Mutating a minibinder against a DUF3861 domain protein

The starting design was an 89-residue minibinder that laid its third helix across a largely helical surface of its target, a DUF3861 domain-containing protein from Acidobacteriaceae. All structures and binding changes described here were predicted by computation, and none was observed experimentally.

Target sequence: MPLFRITVEPLPAASSALPEDASALVFDVDNHDDIIAIARRMNGRFDLDEPTSQAFAIGLKLFGEVILKNRQREPFSLIRPAMADFMKAVKGQHTSDSSAQ

Starting binder sequence: GPDPYEIAKDILALFLAKYGVTTQRELRRREDEFERFFRREFKRRTGIDEDNDDDDVVDDIRFVFWNYLFPVFILYDDEDIRRMRRRAQ

The predicted pose of the binder on its target:
Amino acid sequence: MPLFRITVEPLPAASSALPEDASALVFDVDNHDDIIAIARRMNGRFDLDEPTSQAFAIGLKLFGEVILKNRQREPFSLIRPAMADFMKAVKGQHTSDSSAQ
Amino acid sequence: GPDPYEIAKDILALFLAKYGVTTQRELRRREDEFERFFRREFKRRTGIDEDNDDDDVVDDIRFVFWNYLFPVFILYDDEDIRRMRRRAQ
């Protein structure tokens, strides 16, 4: 399974000073899929700009993996039908072709 | 229990081989047929009664299908499809 390092780094404010306890959150995850490749393939869908598309794709895959691994217990079991509907809809948008008329 | 990801990959490979699917376009065209095939095979491979269509069972299988196989519809090119098809041999 591919392994990824997720880094959430706070960005400086307009001030030049950062608090001493400002730090990045860093953790390693595995995923069944290449989540970077997915983010690249999903770029531009739904008229989202690139940072929003990447956040959406990465968020979708990270969240989905947690739900999948815990799918038999609450609260994670509760989202399964809606999540399946959503993922099907996202896939359908990928195949849309406005020139079909 | 068994890893649903490996089960899902095996079912995909079986479908591709059984129906001679070699392209992403063809797989997408047969999406509904593939999902019905997946439901039957997943039940069989996990010991769920073929006739058990309780809402919780159906919801679970559908979630597994879309969560594990969504990337196949997004990422796989035709060579990836052909490689996956050979997994069944």

Along that helix, the binder's F63 sat among the target's I67, L68, R71, R80 and M83, while F70 lay against the target's M42, M87, V90 and K91. At one end, the binder's D56 and D60 paired with target arginines. At the other, its P71, I74 and L75 covered the region around the target's I38. Helices 1 and 2 supplied peripheral contacts. Each variant was compared with the reference, meaning the best design up to that point.

Swapped into the reference, R62N impaired predicted binding. The binder's R62, on helix 3, had rested against the target's A84 and formed a salt bridge with D85, although it also lay near the positive K88. The shorter, neutral asparagine only grazed A84. The salt bridge and packing were apparently worth more than relief from the nearby like charge.

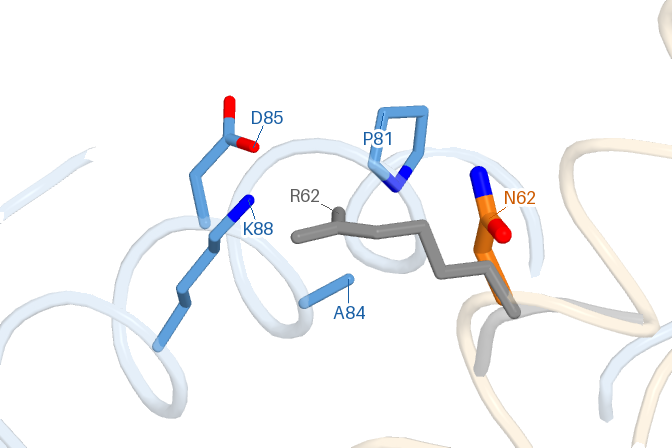
R62N beside the target's A84, D85 and K88, with the old side chain gray, the new one orange and target residues blue. In every panel, a dashed line is a polar contact in that particular model; the text counts only contacts that most of the models share.

The E31Q and D60E variant showed much poorer predicted binding. On helix 2, Q31 traded a salt bridge with the target's K91 for a hydrogen bond. On helix 3, E60 kept the salt bridge to the target's R71 and the hydrogen bond to Q72, but no longer paired with R80, though it still touched it. Each mutation thus removed a charge pair, and their shares of the loss could not be separated.

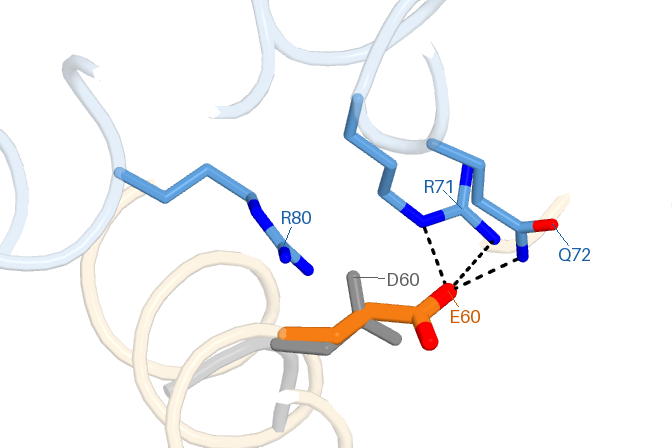
D60E with the target's R71, Q72 and R80.

With F63P, the binder's modelled hold on the target loosened sharply, and no reliable bound structure emerged. Proline removed the ring that had filled the space among the target's I67, L68 and M83 and the stems of R71 and R80. It also lacks the backbone NH that a helix needs, so both the contact and helix 3 itself may have suffered.

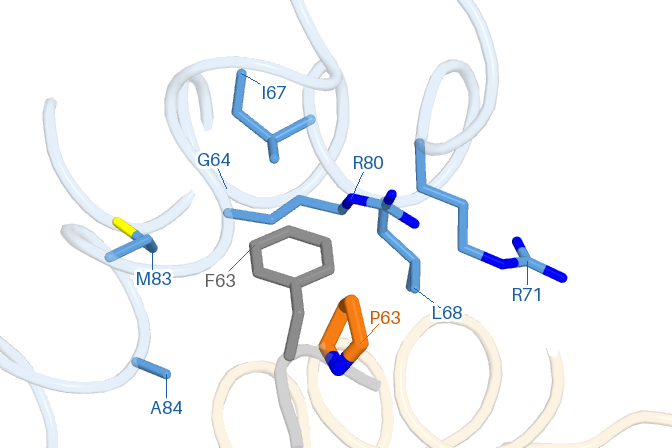
F63P with the target's I67, L68, R71, R80 and M83.

After P4Y and N67K, the binder was expected to bind about as before. Y4, on helix 1, leaned on the target's R71, which proline had only brushed. On helix 3, N67 had touched just the target's L68, whereas lysine also reached G64 and formed a salt bridge with E65, at the price of approaching the positive K61. The binder's V64 also lost contact with the target's R71. Gains and losses may have cancelled, and neither mutation was kept.

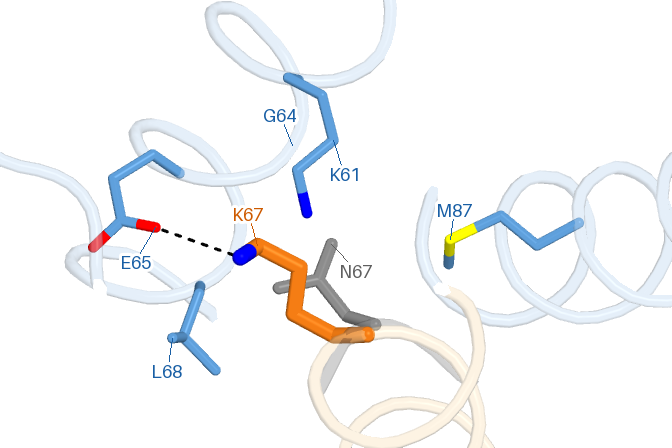
N67K with the target's K61, G64, E65 and L68.

What F70N did to predicted binding was reduce it. The binder's phenylalanine had spanned the target's M42, M87, V90 and K91. Asparagine retained only M87, adding a hydrogen bond to its backbone. That bond was probably poor compensation for uncovering a broad, mostly nonpolar patch.

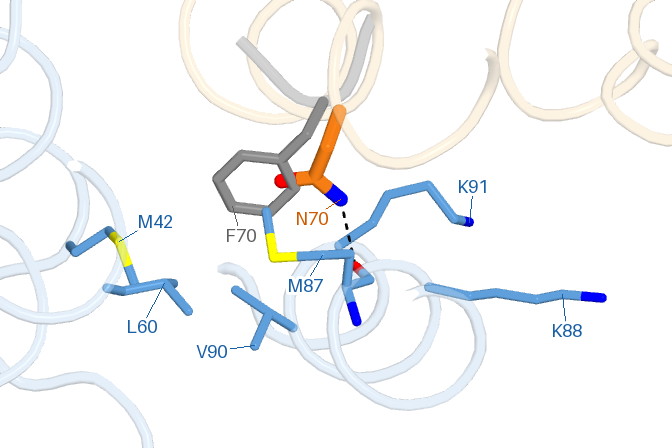
F70N with the target's M42, M87, V90 and K91.

Introduced together, Y5F and V64D weakened computed binding. Without its hydroxyl, the binder's residue 5 still lay against the target's H32 but lost the hydrogen bond to its backbone. D64 replaced valine's packing against the target's R71 with a salt bridge. Meanwhile, the binder's D56 lost its bridge to the target's R80, and D60 its hydrogen bond to Q72. The added carboxylate may have disturbed an existing polar network, though the missing hydroxyl could also have been responsible.

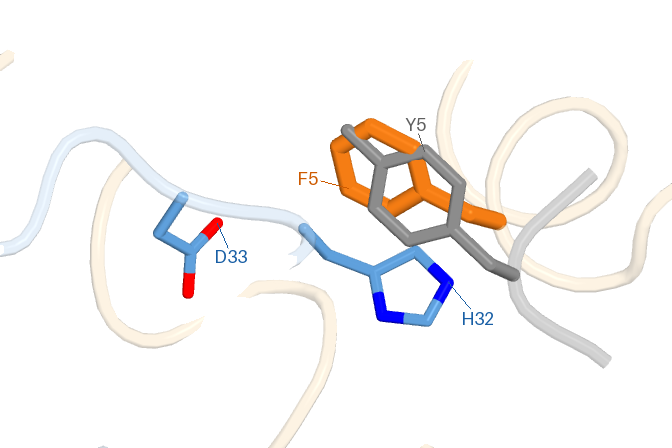
Y5F with the target's H32 and D33.

The N67M variant showed better predicted binding and became the reference. Where the binder's asparagine had met only the target's L68, methionine reached G64, L68, M83 and M87. A flexible, nonpolar side chain seemed well suited to this surface, which lies between the sites occupied by the binder's F63 and F70. The earlier lysine also had length, but its charged tip had settled near the target's E65 and K61, missing the methionines.

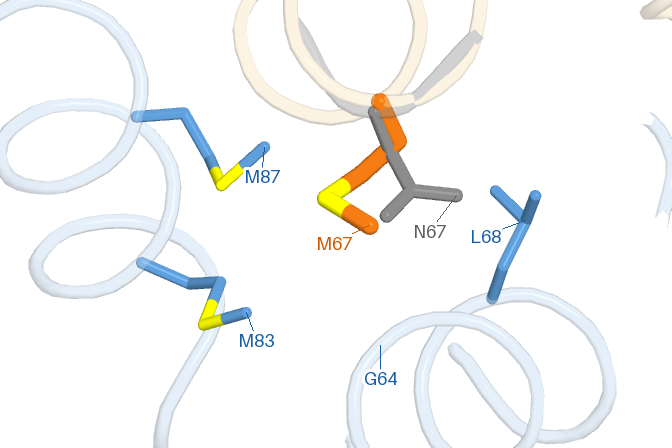
N67M with the target's G64, L68, M83 and M87.

With F70I, the predicted hold on the target loosened. Isoleucine kept the target's M87 and K91 but fell short of M42 and V90, and the binder's M67 slipped off the target's L68. Taken with F70N, this suggested that the site needed the reach and breadth of the ring as well as its nonpolar character.

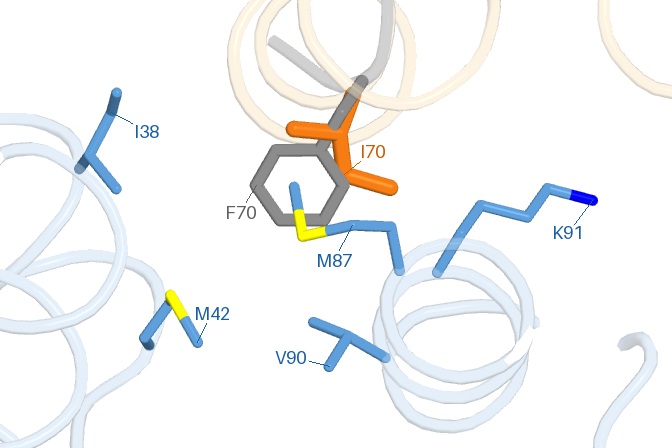
F70I with the target's M42, M87, V90 and K91.

After D59E and F63Y, the binder was predicted to bind more loosely. E59 touched the target's P81 just as aspartate had. Y63 gave a hydrogen bond to the backbone of the target's G64 and kept most of the ring's contacts, but lost R71, while the binder's M67 lost the target's M83. The hydroxyl may have shifted the ring in a snug site, although a contribution from D59E could not be excluded.

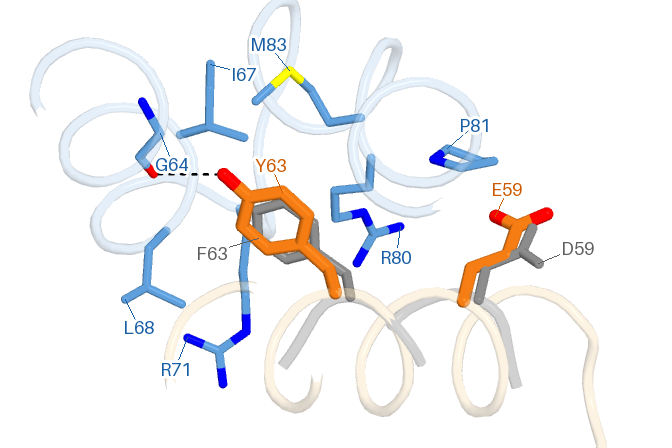
F63Y and D59E with the target's G64, I67, L68, R71, R80, P81 and M83.

The effect of D60T and F63Q on predicted binding was to reduce it greatly, leaving no trustworthy model of the complex. Threonine removed the charge that had engaged the target's R71 and R80, and glutamine put a polar amide where the ring had met I67, L68 and M83. Either change might have been enough.

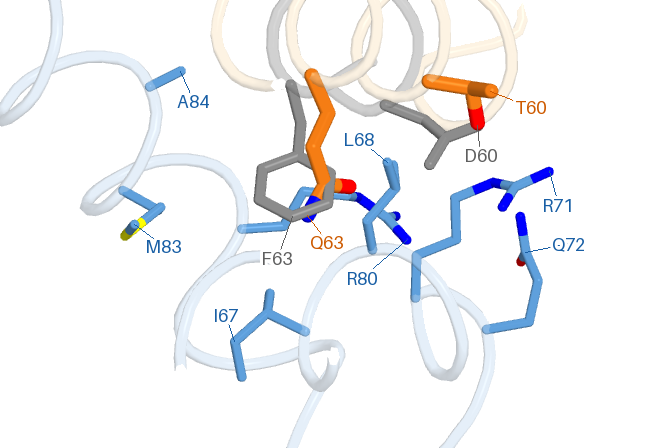
F63Q and D60T with the target's I67, L68, R71, Q72, R80 and M83.

Placed in the reference, Q24L boosted predicted binding and was carried forward. Neither side chain at this helix 2 position made a lasting contact with the target. Elsewhere, the binder's D3 gained a hydrogen bond to the target's H32, P4 met the target's R71, and R28 no longer lay close to the target's positive R45 and K91, although M67 lost the target's L68. Leucine may have subtly altered how the binder's helices sat, but no direct contact explained the gain.

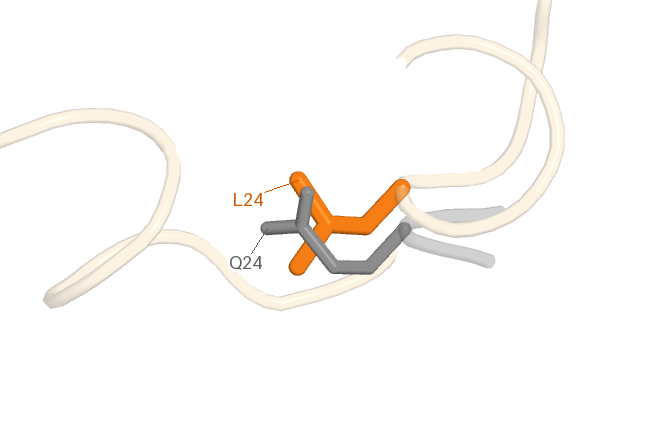
Q24L, with no target residue near enough to be drawn.

The D60S variant showed far poorer predicted binding. Serine could hydrogen-bond to the target's Q72 and R80, but both salt bridges were gone, as was the packing against R71. As the only mutation in this variant, it suggested that neutral hydrogen bonds could not replace a negative charge between the arginines.

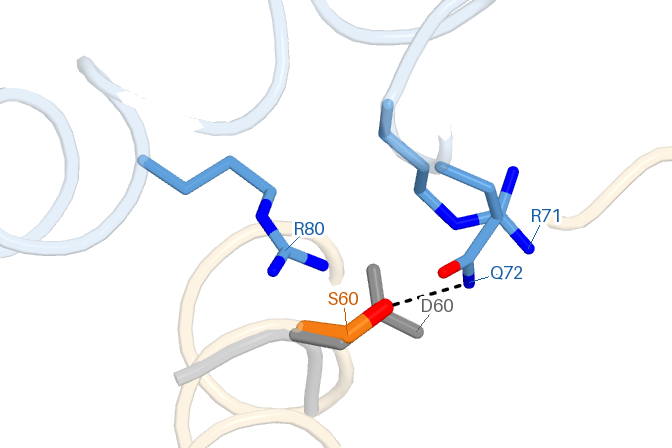
D60S with the target's R71, Q72 and R80.

With D60Y, the modelled hold on the target loosened greatly. Tyrosine lay against the target's R71 and hydrogen-bonded to it, but engaged neither R80 nor Q72. The binder's P4, F63 and V64 all lost contact with that same arginine. The bulky ring appeared to disrupt the packing around it as well as giving up the charge.

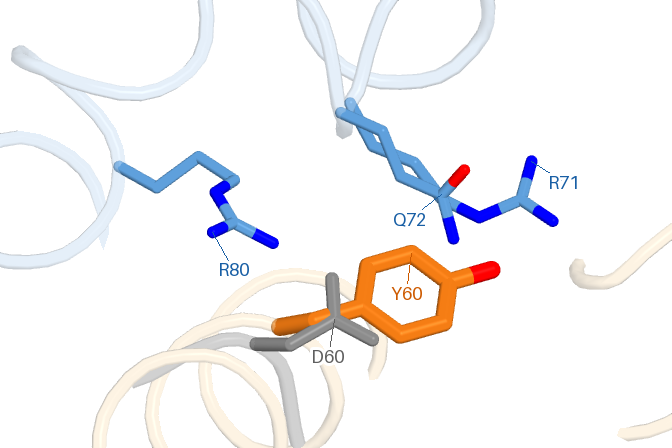
D60Y with the target's R71, Q72 and R80.

After F63W and F70H, the binder was expected to bind much more loosely. W63 kept all of phenylalanine's partners and added the target's A84, which the binder's W66 then lost. H70 still met the target's M42, M87 and V90, but gave up K91 and also L60, which F70 reached in this reference. Crowding by tryptophan and the smaller, more polar histidine were both plausible causes. Simply retaining aromatic rings was not sufficient.

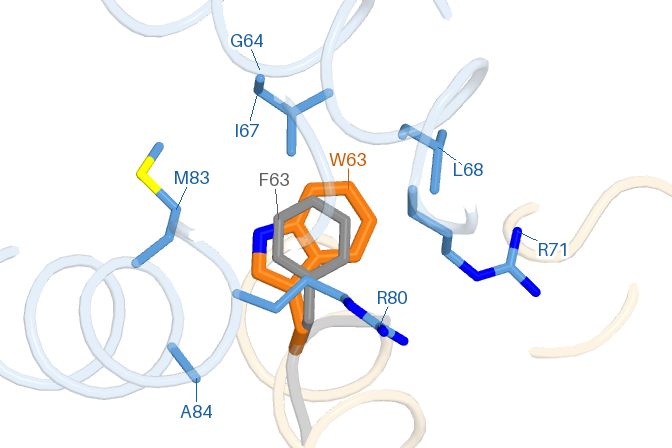
F63W with the target's I67, L68, R71, R80, M83 and A84.

What R28D and P71A did to predicted binding was improve it, and the pair entered the reference. On helix 2, R28 had only skimmed the target's K91 and H94, whereas aspartate formed a salt bridge with K91 and touched T95. On helix 3, alanine gave up proline's packing against the target's D33 and I38, barely reaching D33. The binder's F70 now met I38, and M67 regained the target's M83. The charge reversal suited the lysine, and removing proline may have let the helix settle, but neither mutation was tested alone.

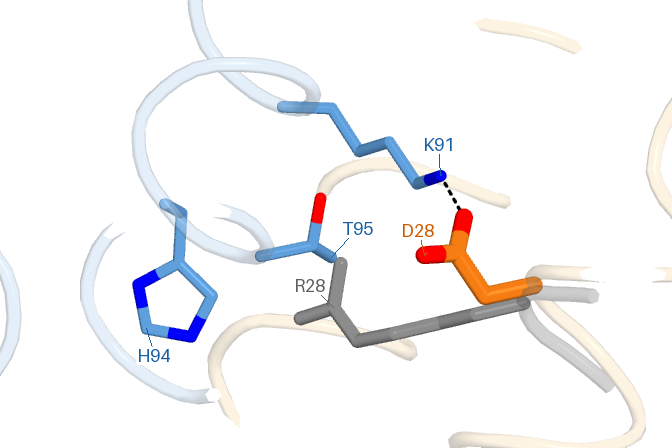
R28D with the target's K91, H94 and T95.

Swapped into the reference, R62L and A71Q severely impaired predicted binding. L62 lost the salt bridge to the target's D85 and the contact with A84, and only grazed R80. Q71 reached the target's K61 and hydrogen-bonded to it. The whole binder shifted, with helix 1 gaining some contacts while P4 left the target's L68 and R71. The lost bridge echoed R62N, though the larger residue at 71 may also have driven the movement.

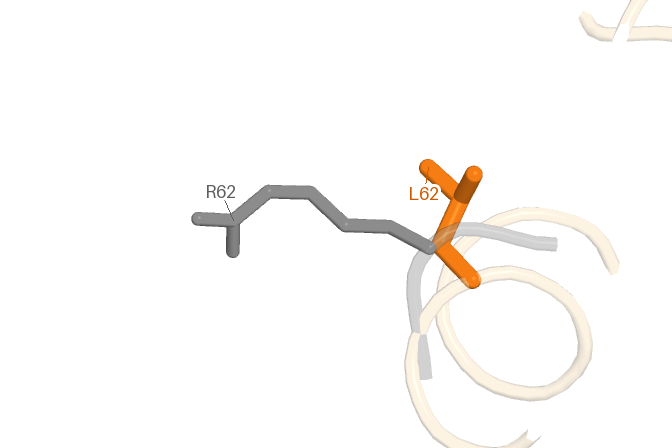
R62L, with the old binder laid onto the new pose and no target residue near enough to be drawn.

The D56E variant showed essentially unchanged predicted binding and was not kept. Either acid formed a salt bridge with the target's R80, so this position near the start of the binder's helix 3 appeared to tolerate the extra length.

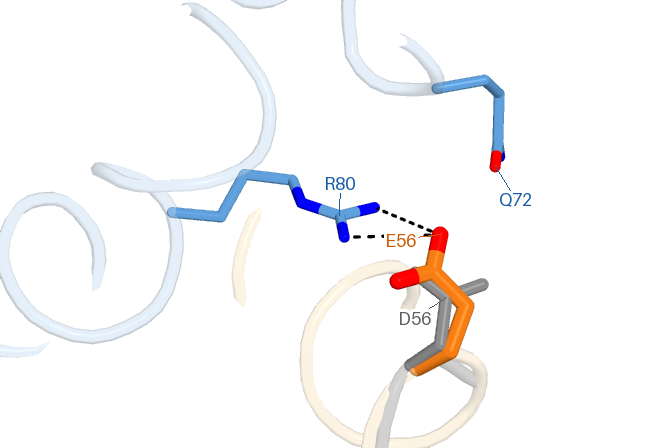
D56E with the target's Q72 and R80.

With A71L, the computed hold on the target loosened. Leucine touched the target's D33, I38 and K61, considerably more than alanine had. However, the binder's Y5 lost its packing and hydrogen bond with D33, and F70 lost I38. The larger side chain probably displaced useful neighbours while placing nonpolar bulk beside charged groups.

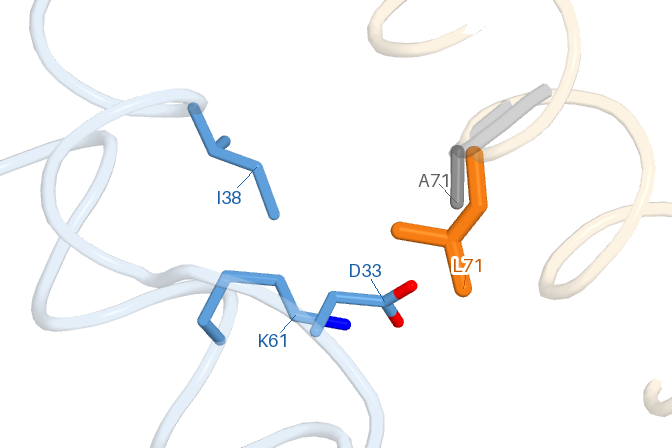
A71L with the target's D33, I38 and K61.

The best design therefore carried Q24L, R28D, N67M and P71A, and was predicted to bind far better than the start.

Final binder sequence: GPDPYEIAKDILALFLAKYGVTTLRELDRREDEFERFFRREFKRRTGIDEDNDDDDVVDDIRFVFWMYLFAVFILYDDEDIRRMRRRAQ

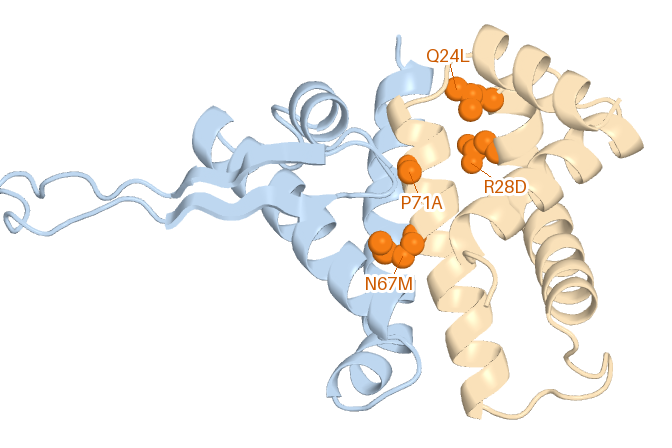
The final complex, with the target pale blue, the binder pale orange and side chains that differ from the start shown as orange spheres.

Overall, the predictions favored a nonpolar stripe along the binder's helix 3, flanked by matched charges. Its core was phenylalanine at 63, against the target's I67, L68 and M83, methionine at 67, reaching M83 and M87, and phenylalanine at 70, spanning the patch around M42, M87 and V90. The binder's W66, F73, I74 and L75 extended this surface but were never varied. Around it, the predictions favored aspartate at 60 between the target's R71 and R80, either acid at 56, arginine at 62 opposite the target's D85, and acids at 28 and 31 facing its K91, though those last two were changed only alongside other mutations. Alanine at 71 and leucine at 24, away from the interface, completed the preferred pattern. The changes to avoid were replacing either core phenylalanine, removing the charge at 60 or 62, and adding bulk at 71, where new contacts came at the expense of existing ones.